Reshaping an antibody's grip on a ribonuclease inhibitor-like protein

The target is a ribonuclease inhibitor-like protein from Siluroidei, a group of catfishes, and the sequence shown may be only one domain of it. Ribonuclease inhibitors are built from leucine-rich repeats. The binder is an antibody Fv, with a heavy chain (H:) and a light chain (L:). Every structure and every outcome described here is computed, not measured, so whether any of these designs really binds is unknown.

Target sequence: MPAVQRLYNCGVSDEGCAALTSALRSNPSHLRELNLSDDNVGDSGVKSLPAVLENPLCKLEILGLSDCGVSDEGCAALTSALRSNPSHLRDLDLSCNNVGDSGVKCLSALKDDEHYKLQTLWV

Starting design: VH: EVKLVESGGGLVKPGGSLKLSCAASGFTFSDYRMSWVRQSPEKRLEWVAEVTRVRGSKYYPDTVTGRFTISRDNAKNILYLEMSSLRSEDTAMYYCTRLHQLGIPQYNMDYWGQGTLVTVSA VL: DILLTQSPASLSASVGETVTITCRASENIYRALAWYQQKQGKSPQLLVYNADNLAEGVPSRFSGSGSDTQFSLKINTLQPEDFGTYYCQHLYSIPRTFGGGTKLEIK

Folding the sequences together gives this model.
């Protein structure tokens, strides 16, 4: 893949997320921003993201998942992935999803912990 | 050149219904979230509806939930607002707006139409 | 819902003066604040996005500042075309709420 720092308007489904994460696993070190907002990602698509996010070569700083059909289940998967690789993600947009109190609390706990770089959480 | 042209406003009695349209041109309509914002006679602005670009998810404030329905036709580049059970407090100029995302999480209402007036009066 | 408290509600100023309008958010909205200008009989127009970025075509005498809960719009060296009403708005979350407006009138 060419060196890409920002991916916007991907037009992916949950299957497309799996294909995208498979491609990114091969060469994750250049990507800084990934915007999947408004795509039909769902919790199933979000569960493919840990394969990339947990990779220590992944230096993703900004992840957009606004209006992606994400619930607390997807938030749990993201939280687990971020605990495995805490060093780079700074901004996470989960606005316009079906995220309840438990999902917000899990992710907010990471934001409040100095071991993580997460600075901004949109819900 | 980006253009948003609203139509369908008018005078309606309380409890009545109206359907507003917004014709969009000069940009790729399906790449943007769209919204409706109303301005009361007292000049207060209120966001009243938003629809996302691909999934078509719809969001409303409590003031209009259950009464207003936003929809979009990406093939015709038209945004709609169906209003029912109208009340005197719904009297306002209704603007069609485009949400421009310049990056995560940058959302801006960068273009507004000229508005269409809705008057709800006995 | 996040409430935006905008002040002052109105002010009078002369051409050439510098004015500042403020907007306070009831919750942390980080930098997700926009400013709009509405001239009489016209629709609002975007002036500032993400707290301090000028929209295309906006003169440099306008500047936005602030973050989190406290924001300002400054207009240096007022021009005749700057008179009208100014609104802040947050785009941090749903619902997206506006401030009450500031009417800027020529003295």
């Amino acid at each position: 893949m060419p060196a890409v720092q920002r991916l916007y308007n991907c037009g992916v489904s949950d299957e497309g997320c799996a294909a995208l994460t498979s491609a990114l696993r091969s060469n994750p070190s250049h990507l800084r921003e990934l915007n999947l907002s408004d795509d039909n990602v769902g919790d199933s698509g979000v569960k493919s993201l840990p394969a990339v996010l947990e990779n220590p070569l992944c230096k993703l700083e900004i992840l957009g998942l606004s209006d992606c059909g994400v619930s607390d289940e997807g938030c749990a998967a993201l939280t687990s992935a971020l605990r495995s690789n805490p060093s780079h993600l700074r901004d996470l947009d989960l606005s316009c999803n079906n995220v309840g109190d438990s999902g917000v609390k899990c992710l907010s706990a990471l934001k409040d912990d100095e071991h993580y770089k997460l600075q901004t959480l949109w819900v | 050149e980006v253009k948003l042209v609203e139509s369908g406003g008018g005078l309606v009695k309380p409890g009545g219904s109206l359907k507003l349209s917004c014709a969009a041109s000069g940009f790729t309509f399906s790449d943007y979230r769209m919204s409706w914002v109303r301005q009361s006679p007292e000049k207060r602005l209120e966001w009243v509806a938003e629809v996302t670009r691909v999934r078509g998810s719809k969001y409303y404030p409590d003031t209009v939930t259950g009464r207003f329905t936003i929809s979009r036709d990406n093939a015709k580049n038209i945004l709609y607002l169906e209003m029912s059970s109208l009340r005197s407090e719904d009297t306002a100029m209704y603007y069609c707006t485009r949400l421009h995302q310049l990056g995560i999480p940058q959302y801006n209402m960068d273009y507004w139409g000229q508005g269409t007036l809705v008057t709800v009066s006995a | 819902d996040i409430l935006l408290t905008q002040s002052p509600a109105s002010l009078s100023a002369s051409v050439g003066e510098t004015v500042t309008i403020t907007c306070r958010a009831s919750e942390n909205i980080y930098r997700a604040l926009a400013w709009y200008q509405q001239k009489q009989g016209k629709s609002p127009q975007l002036l500032v996005y993400n707290a301090d970025n000028l929209a295309e075509g906006v003169p440099s005498r306008f500047s936005g500042s602030g973050s989190d809960t406290q924001f300002s719009l400054k207009i240096n060296t007022l021009q005749p075309e700057d008179f009208g009403t100014y609104y802040c708005q947050h785009l941090y979350s749903i619902p997206r709420t506006f401030g009450g407006g500031t009417k800027l009138e020529i003295k």

Numbering runs sequentially along each chain and follows no antibody scheme. In the starting model, CDR-H2 lies over an acidic patch of target loops. There H:R55 forms a salt bridge with the target's D67, H:R53 rests on D38, and H:T52, H:S57 and H:Y59 hydrogen-bond to D67. H:R33, from CDR-H1, pairs with D38. CDR-H3 reaches the target's strands, where H:Q101 hydrogen-bonds to N35, H:I104 rests on I62 and H:P105 on W122. The light chain adds L:Y30, near K111 and T120, and L:Y92, against W122.

The H:R53K/H:Y59M variant's grip on the target is predicted to be tighter than before, and both swaps are carried forward. H:R53 bonded to the backbone of the target's S37. H:K53 bonds instead to the backbone of D38, while its own backbone bonds to D67. H:Y59 loses its hydrogen bonds to D67 and the backbone of C96, but as methionine it still covers C96. The whole pose shifts, and H:T52 now reaches C96. Perhaps the new arrangement fits the loops more closely, but the two swaps came together and neither can be credited alone.

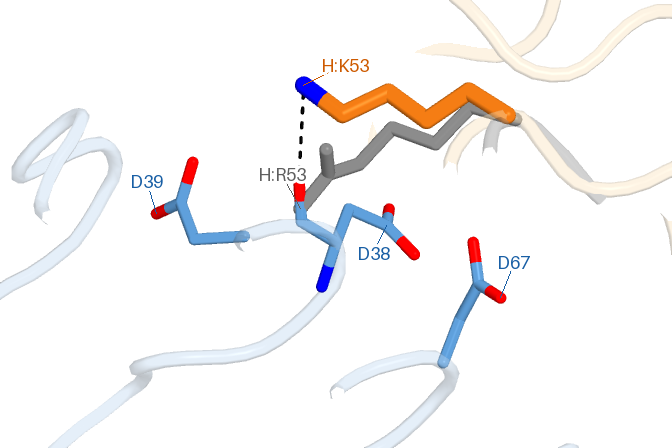
H:R53K, with the old binder laid onto the new pose and the target's D38, D39 and D67 drawn; the old side chain is gray, the new one orange and the target's residues blue. Each close-up shows one of several predicted models, with close polar atoms joined by dashes; a bond that most other predictions lack is treated as absent in the text.

Once H:F29V/H:G103P is made, the binder is expected to grip the target more loosely than the running best does, so neither swap is kept. H:F29 has no steady contact with the target, before or after. H:G103, in CDR-H3, sits near the target's R6 and Y8; as proline it lies near E33. Nearby, H:I104 loses its backbone hydrogen bond to Y8, and H:R55 loses its bonds to the backbones of C96 and N97. Proline's rigidity may disturb the loop, though the paired swaps cannot be separated.

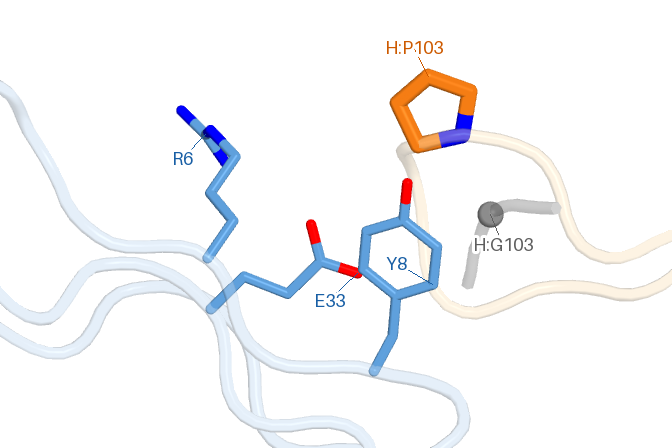
H:G103P, with the target's R6, Y8 and E33 drawn.

Swapping in H:G56A is predicted to leave the binder about as good a binder of the target as the running best, which stays as it was. H:G56 is in CDR-H2, close to the target's D67 without resting firmly on it, and alanine is no different. Around it, H:R55 regains a salt bridge with D67 and a bond to N40, while H:K53 loses its bonds to D38 and D67, and H:T52 leaves C96. These gains and losses may roughly cancel.

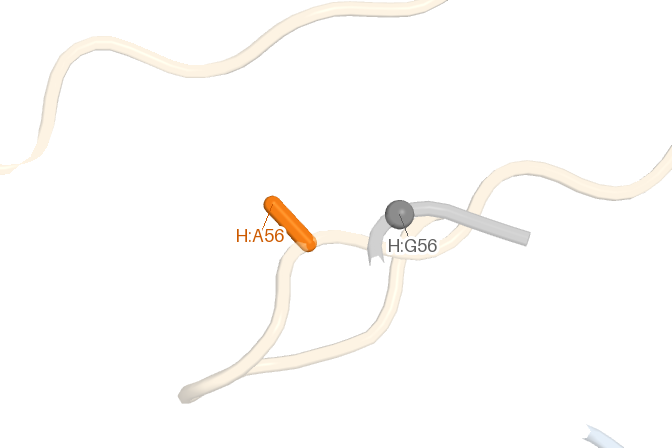
H:G56A, where no target residue is close enough to be drawn.

For the H:P105K variant, the interface with the target is predicted to bind worse, and proline stays. H:P105 rests on the target's W122 from CDR-H3. Lysine keeps that contact and adds a salt bridge with D93, which looks like a gain on paper. CDR-H2 rearranges much as it does with H:G56A, where the prediction hardly moves, so that is an unlikely cause. A long, charged, flexible chain may simply suit the face of a tryptophan less well than compact proline.

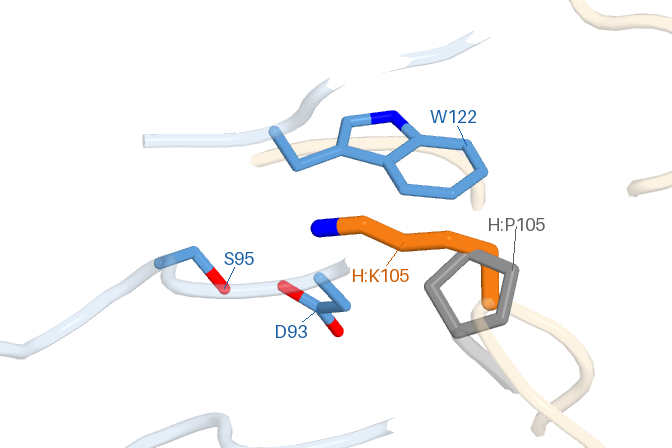
H:P105K, with the target's D93, S95 and W122 drawn.

When you put H:T52I into the binder, predicted affinity for the target falls far below that of the running best, and the swap is dropped. H:T52 sits in CDR-H2, hydrogen-bonding to the target's D67 and touching C96. The model does not place isoleucine here with any confidence, so there are no new contacts to read. One likely reason is that isoleucine's side chain cannot hydrogen-bond, which leaves the acidic D67 without that partner.

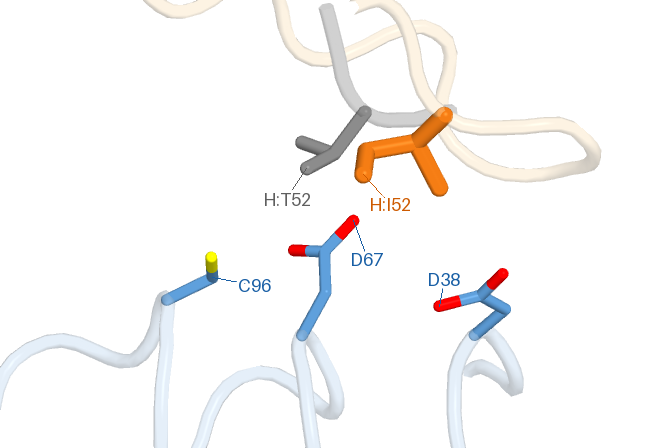
H:T52I, with the target's D38, D67 and C96 drawn.

The H:I104T variant's grip on the target is predicted to be looser than before, so isoleucine remains. H:I104, in CDR-H3, lies against the target's Y8, E33, N35, I62 and G64, and its backbone bonds to Y8. Threonine only comes near Y8 and N35. The pose shifts as well, with H:K53 now bonding to N9 and H:R55 to N40. The smaller, more polar side chain probably gives up greasy contact that those new bonds do not replace.

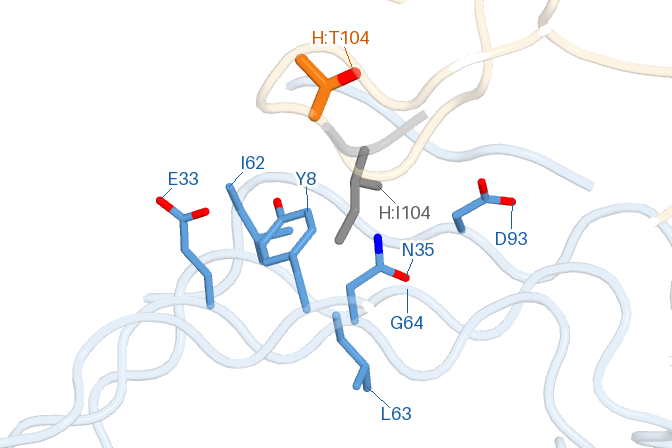
H:I104T, with the target's Y8, E33, N35, I62, L63, G64 and D93 drawn.

Once H:V54T is made, the binder is expected to grip the target more loosely than the running best does, and valine is retained. H:V54, in CDR-H2, spreads over the target's D38, D39, N40 and D67, with its backbone bonded to D67. Threonine is nearly the same size, but it keeps just one bond, from its side chain to the backbone of D38. H:R55 regains its salt bridge with D67, yet that does not rescue the prediction. Valine's nonpolar surface may matter here, even among polar neighbors.

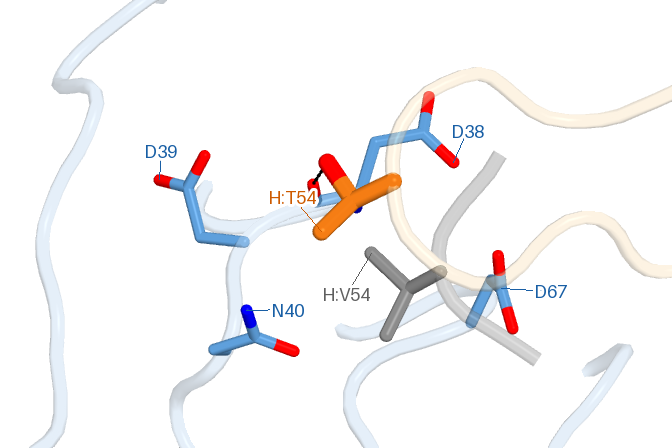
H:V54T, with the target's D38, D39, N40 and D67 drawn.

Swapping in H:P105F is predicted to leave the binder a far weaker binder of the target, and the running best is unchanged. Phenylalanine still meets the target's W122 and also touches D91 and D93, so this residue gains contacts where proline had one. H:R55 and H:S57 gain contacts with D67 too, while H:K53 loses its bonds to D38 and D67. The contacts do not explain so large a drop; the bulk of the ring may strain the loop.

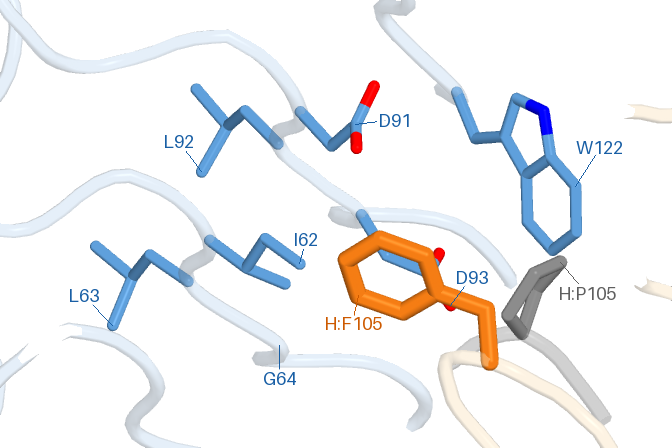
H:P105F, with the target's I62, L63, G64, D91, L92, D93 and W122 drawn.

For the H:R55T variant, the interface with the target is predicted to bind better, and threonine joins the running best. H:R55, in CDR-H2, reaches across the target's G69, N97 and N98 and bonds to the backbones of C96 and N97. Threonine gives up most of that reach. It keeps the backbone bond to D67 and the side-chain bond to the backbone of C96, and it adds a side-chain bond to D67. A short polar side chain may do this job with less flexibility to restrain.

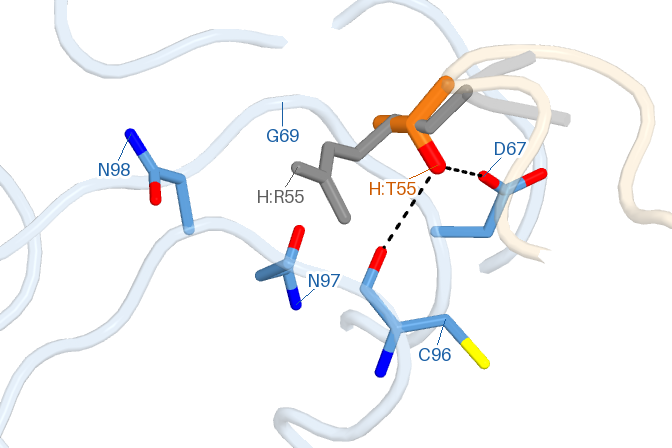
H:R55T, with the target's D67, G69, C96, N97 and N98 drawn.

When you put L:Y92R into the binder, predicted affinity for the target about holds, and the running best keeps its tyrosine. L:Y92, in CDR-L3, rests against the target's W122 and bonds to it through its backbone. Arginine does both and also hydrogen-bonds to T120. The added bond may offset the loss of an aromatic ring beside the tryptophan.

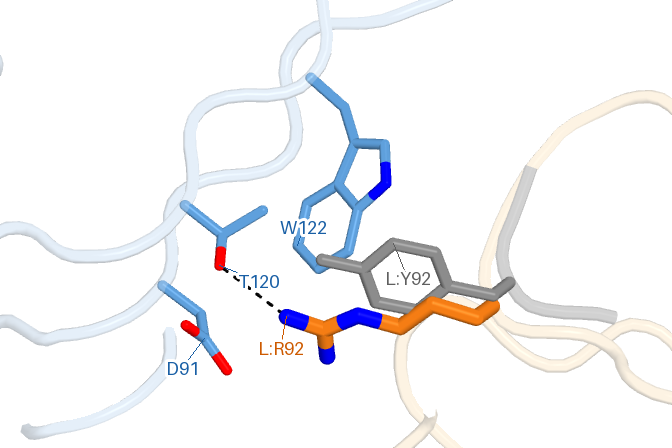
L:Y92R, with the target's D91, T120 and W122 drawn.

The H:Q101M variant's grip on the target is predicted to be looser than before, and glutamine stays. H:Q101, in CDR-H3, hydrogen-bonds to the target's N35. Methionine touches N35, N9 and S37 but cannot make that bond, and L:Y92 loses its backbone bond to W122. Among such polar residues, a greasy side chain is probably a poor substitute.

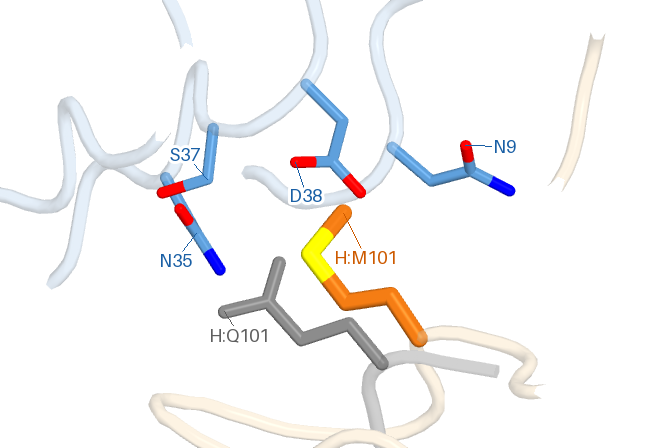
H:Q101M, with the target's N9, N35, S37 and D38 drawn.

Once H:Y107M is made, the binder is expected to grip the target more loosely than the running best does, so the swap is not kept. H:Y107, in CDR-H3, both touches and hydrogen-bonds to the target's D38. Methionine makes no steady contact, and L:Y92 again loses its backbone bond to W122. The likely cost is tyrosine's hydroxyl, which can bond to an acid as methionine cannot.

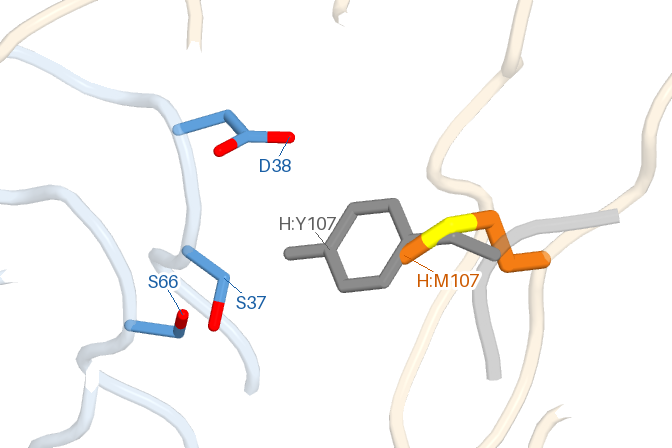
H:Y107M, with the target's S37, D38 and S66 drawn.

Swapping in H:I104F is predicted to leave the binder a stronger binder of the target, and phenylalanine is carried forward. H:I104 covers the target's Y8, N35, I62 and G64. Phenylalanine gives up N35 and the backbone bond to Y8, but it holds Y8, I62 and G64 and extends to D91, D93 and W122. L:Y30 also settles against Q119. A larger aromatic side chain probably fills this partly greasy, partly aromatic surface better.

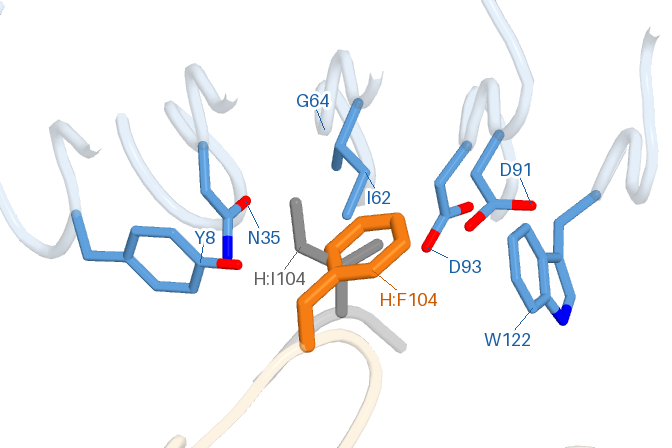
H:I104F, with the target's Y8, N35, I62, G64, D91, D93 and W122 drawn.

For the H:K53R variant, the interface with the target is predicted to bind about the same, and lysine stays in the running best. Arginine makes the same contacts: a side-chain bond to the backbone of the target's D38, contact with D38 itself, and a backbone bond to D67. Both side chains are long and positively charged, which probably suits this acidic spot equally well.

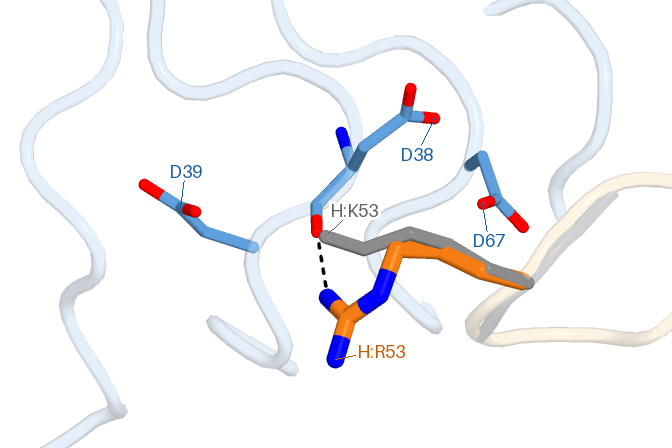
H:K53R, with the target's D38, D39 and D67 drawn.

When you put H:Q101T into the binder, predicted affinity for the target falls by a large margin, and glutamine is kept. Threonine sits near the target's N9 and D38 but no longer bonds to N35. Contacts elsewhere go too: H:P105 leaves W122, and L:Y30 leaves Q119. Threonine is polar, but it is probably too short to replace glutamine.

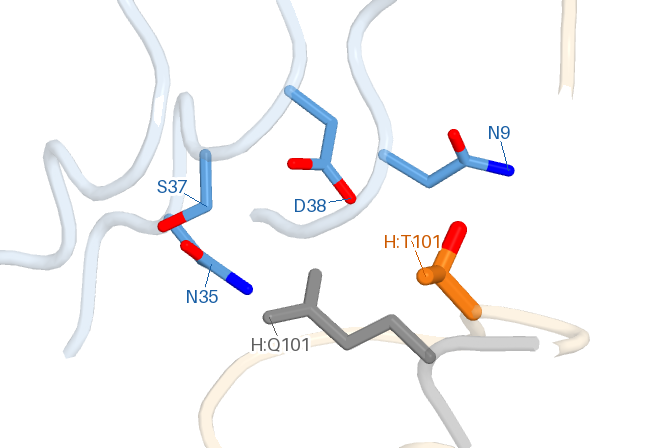
H:Q101T, with the target's N9, N35, S37 and D38 drawn.

The H:G56D variant's grip on the target is predicted to be about as tight as before, and glycine stays. Aspartate lies near the target's D67 without firm contact, while neighboring H:T55 now touches D67. Two acids so close might be expected to repel, but the position is probably too peripheral for that to count.

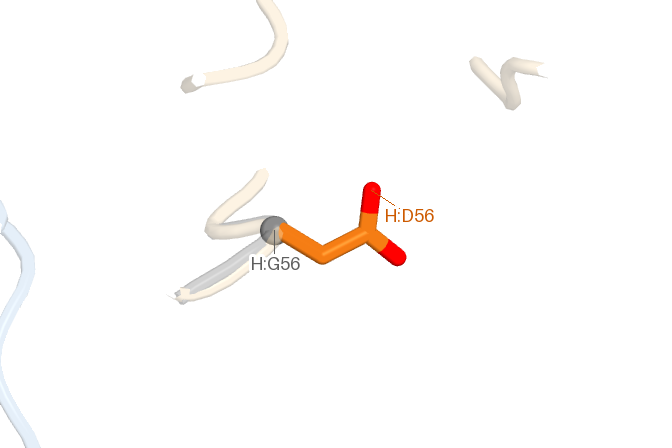
H:G56D, where no target residue is close enough to be drawn.

The overall best design is therefore the start with H:R53K, H:Y59M, H:R55T and H:I104F. Its interface is modelled with confidence, and it is predicted to bind far better than the starting design.

Final design: VH: EVKLVESGGGLVKPGGSLKLSCAASGFTFSDYRMSWVRQSPEKRLEWVAEVTKVTGSKMYPDTVTGRFTISRDNAKNILYLEMSSLRSEDTAMYYCTRLHQLGFPQYNMDYWGQGTLVTVSA VL: DILLTQSPASLSASVGETVTITCRASENIYRALAWYQQKQGKSPQLLVYNADNLAEGVPSRFSGSGSDTQFSLKINTLQPEDFGTYYCQHLYSIPRTFGGGTKLEIK

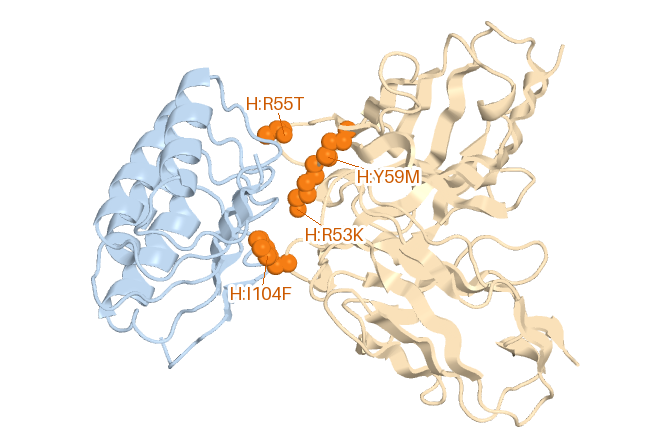
The whole final complex, with the target pale blue, the binder pale orange, and the side chains that differ from the start shown as orange spheres.

What does this target want from a binder? On its acidic loops, around D38 and D67, the predictions favor a CDR-H2 with threonine at H:52, valine at H:54 and a short polar threonine at H:55 in place of arginine. A long positive side chain suits H:53, with lysine and arginine about equal in the later background. Methionine at H:59 arrived alongside lysine, so its own value is unproven. On the strands, the predictions favor a large aromatic side chain at H:104, over Y8, I62 and W122; isoleucine does less well there and threonine worse than isoleucine. They also favor glutamine at H:101 to bond with N35, and tyrosine at H:107 to meet D38. Compact proline suits H:105, against W122, where both lysine and phenylalanine cost affinity in the model despite adding contacts. H:56 and L:92 tolerate the changes tried. What to avoid, then, is losing a hydrogen bond to D67, N35 or D38 for a greasy side chain, shrinking H:104, or judging a swap by its number of contacts alone.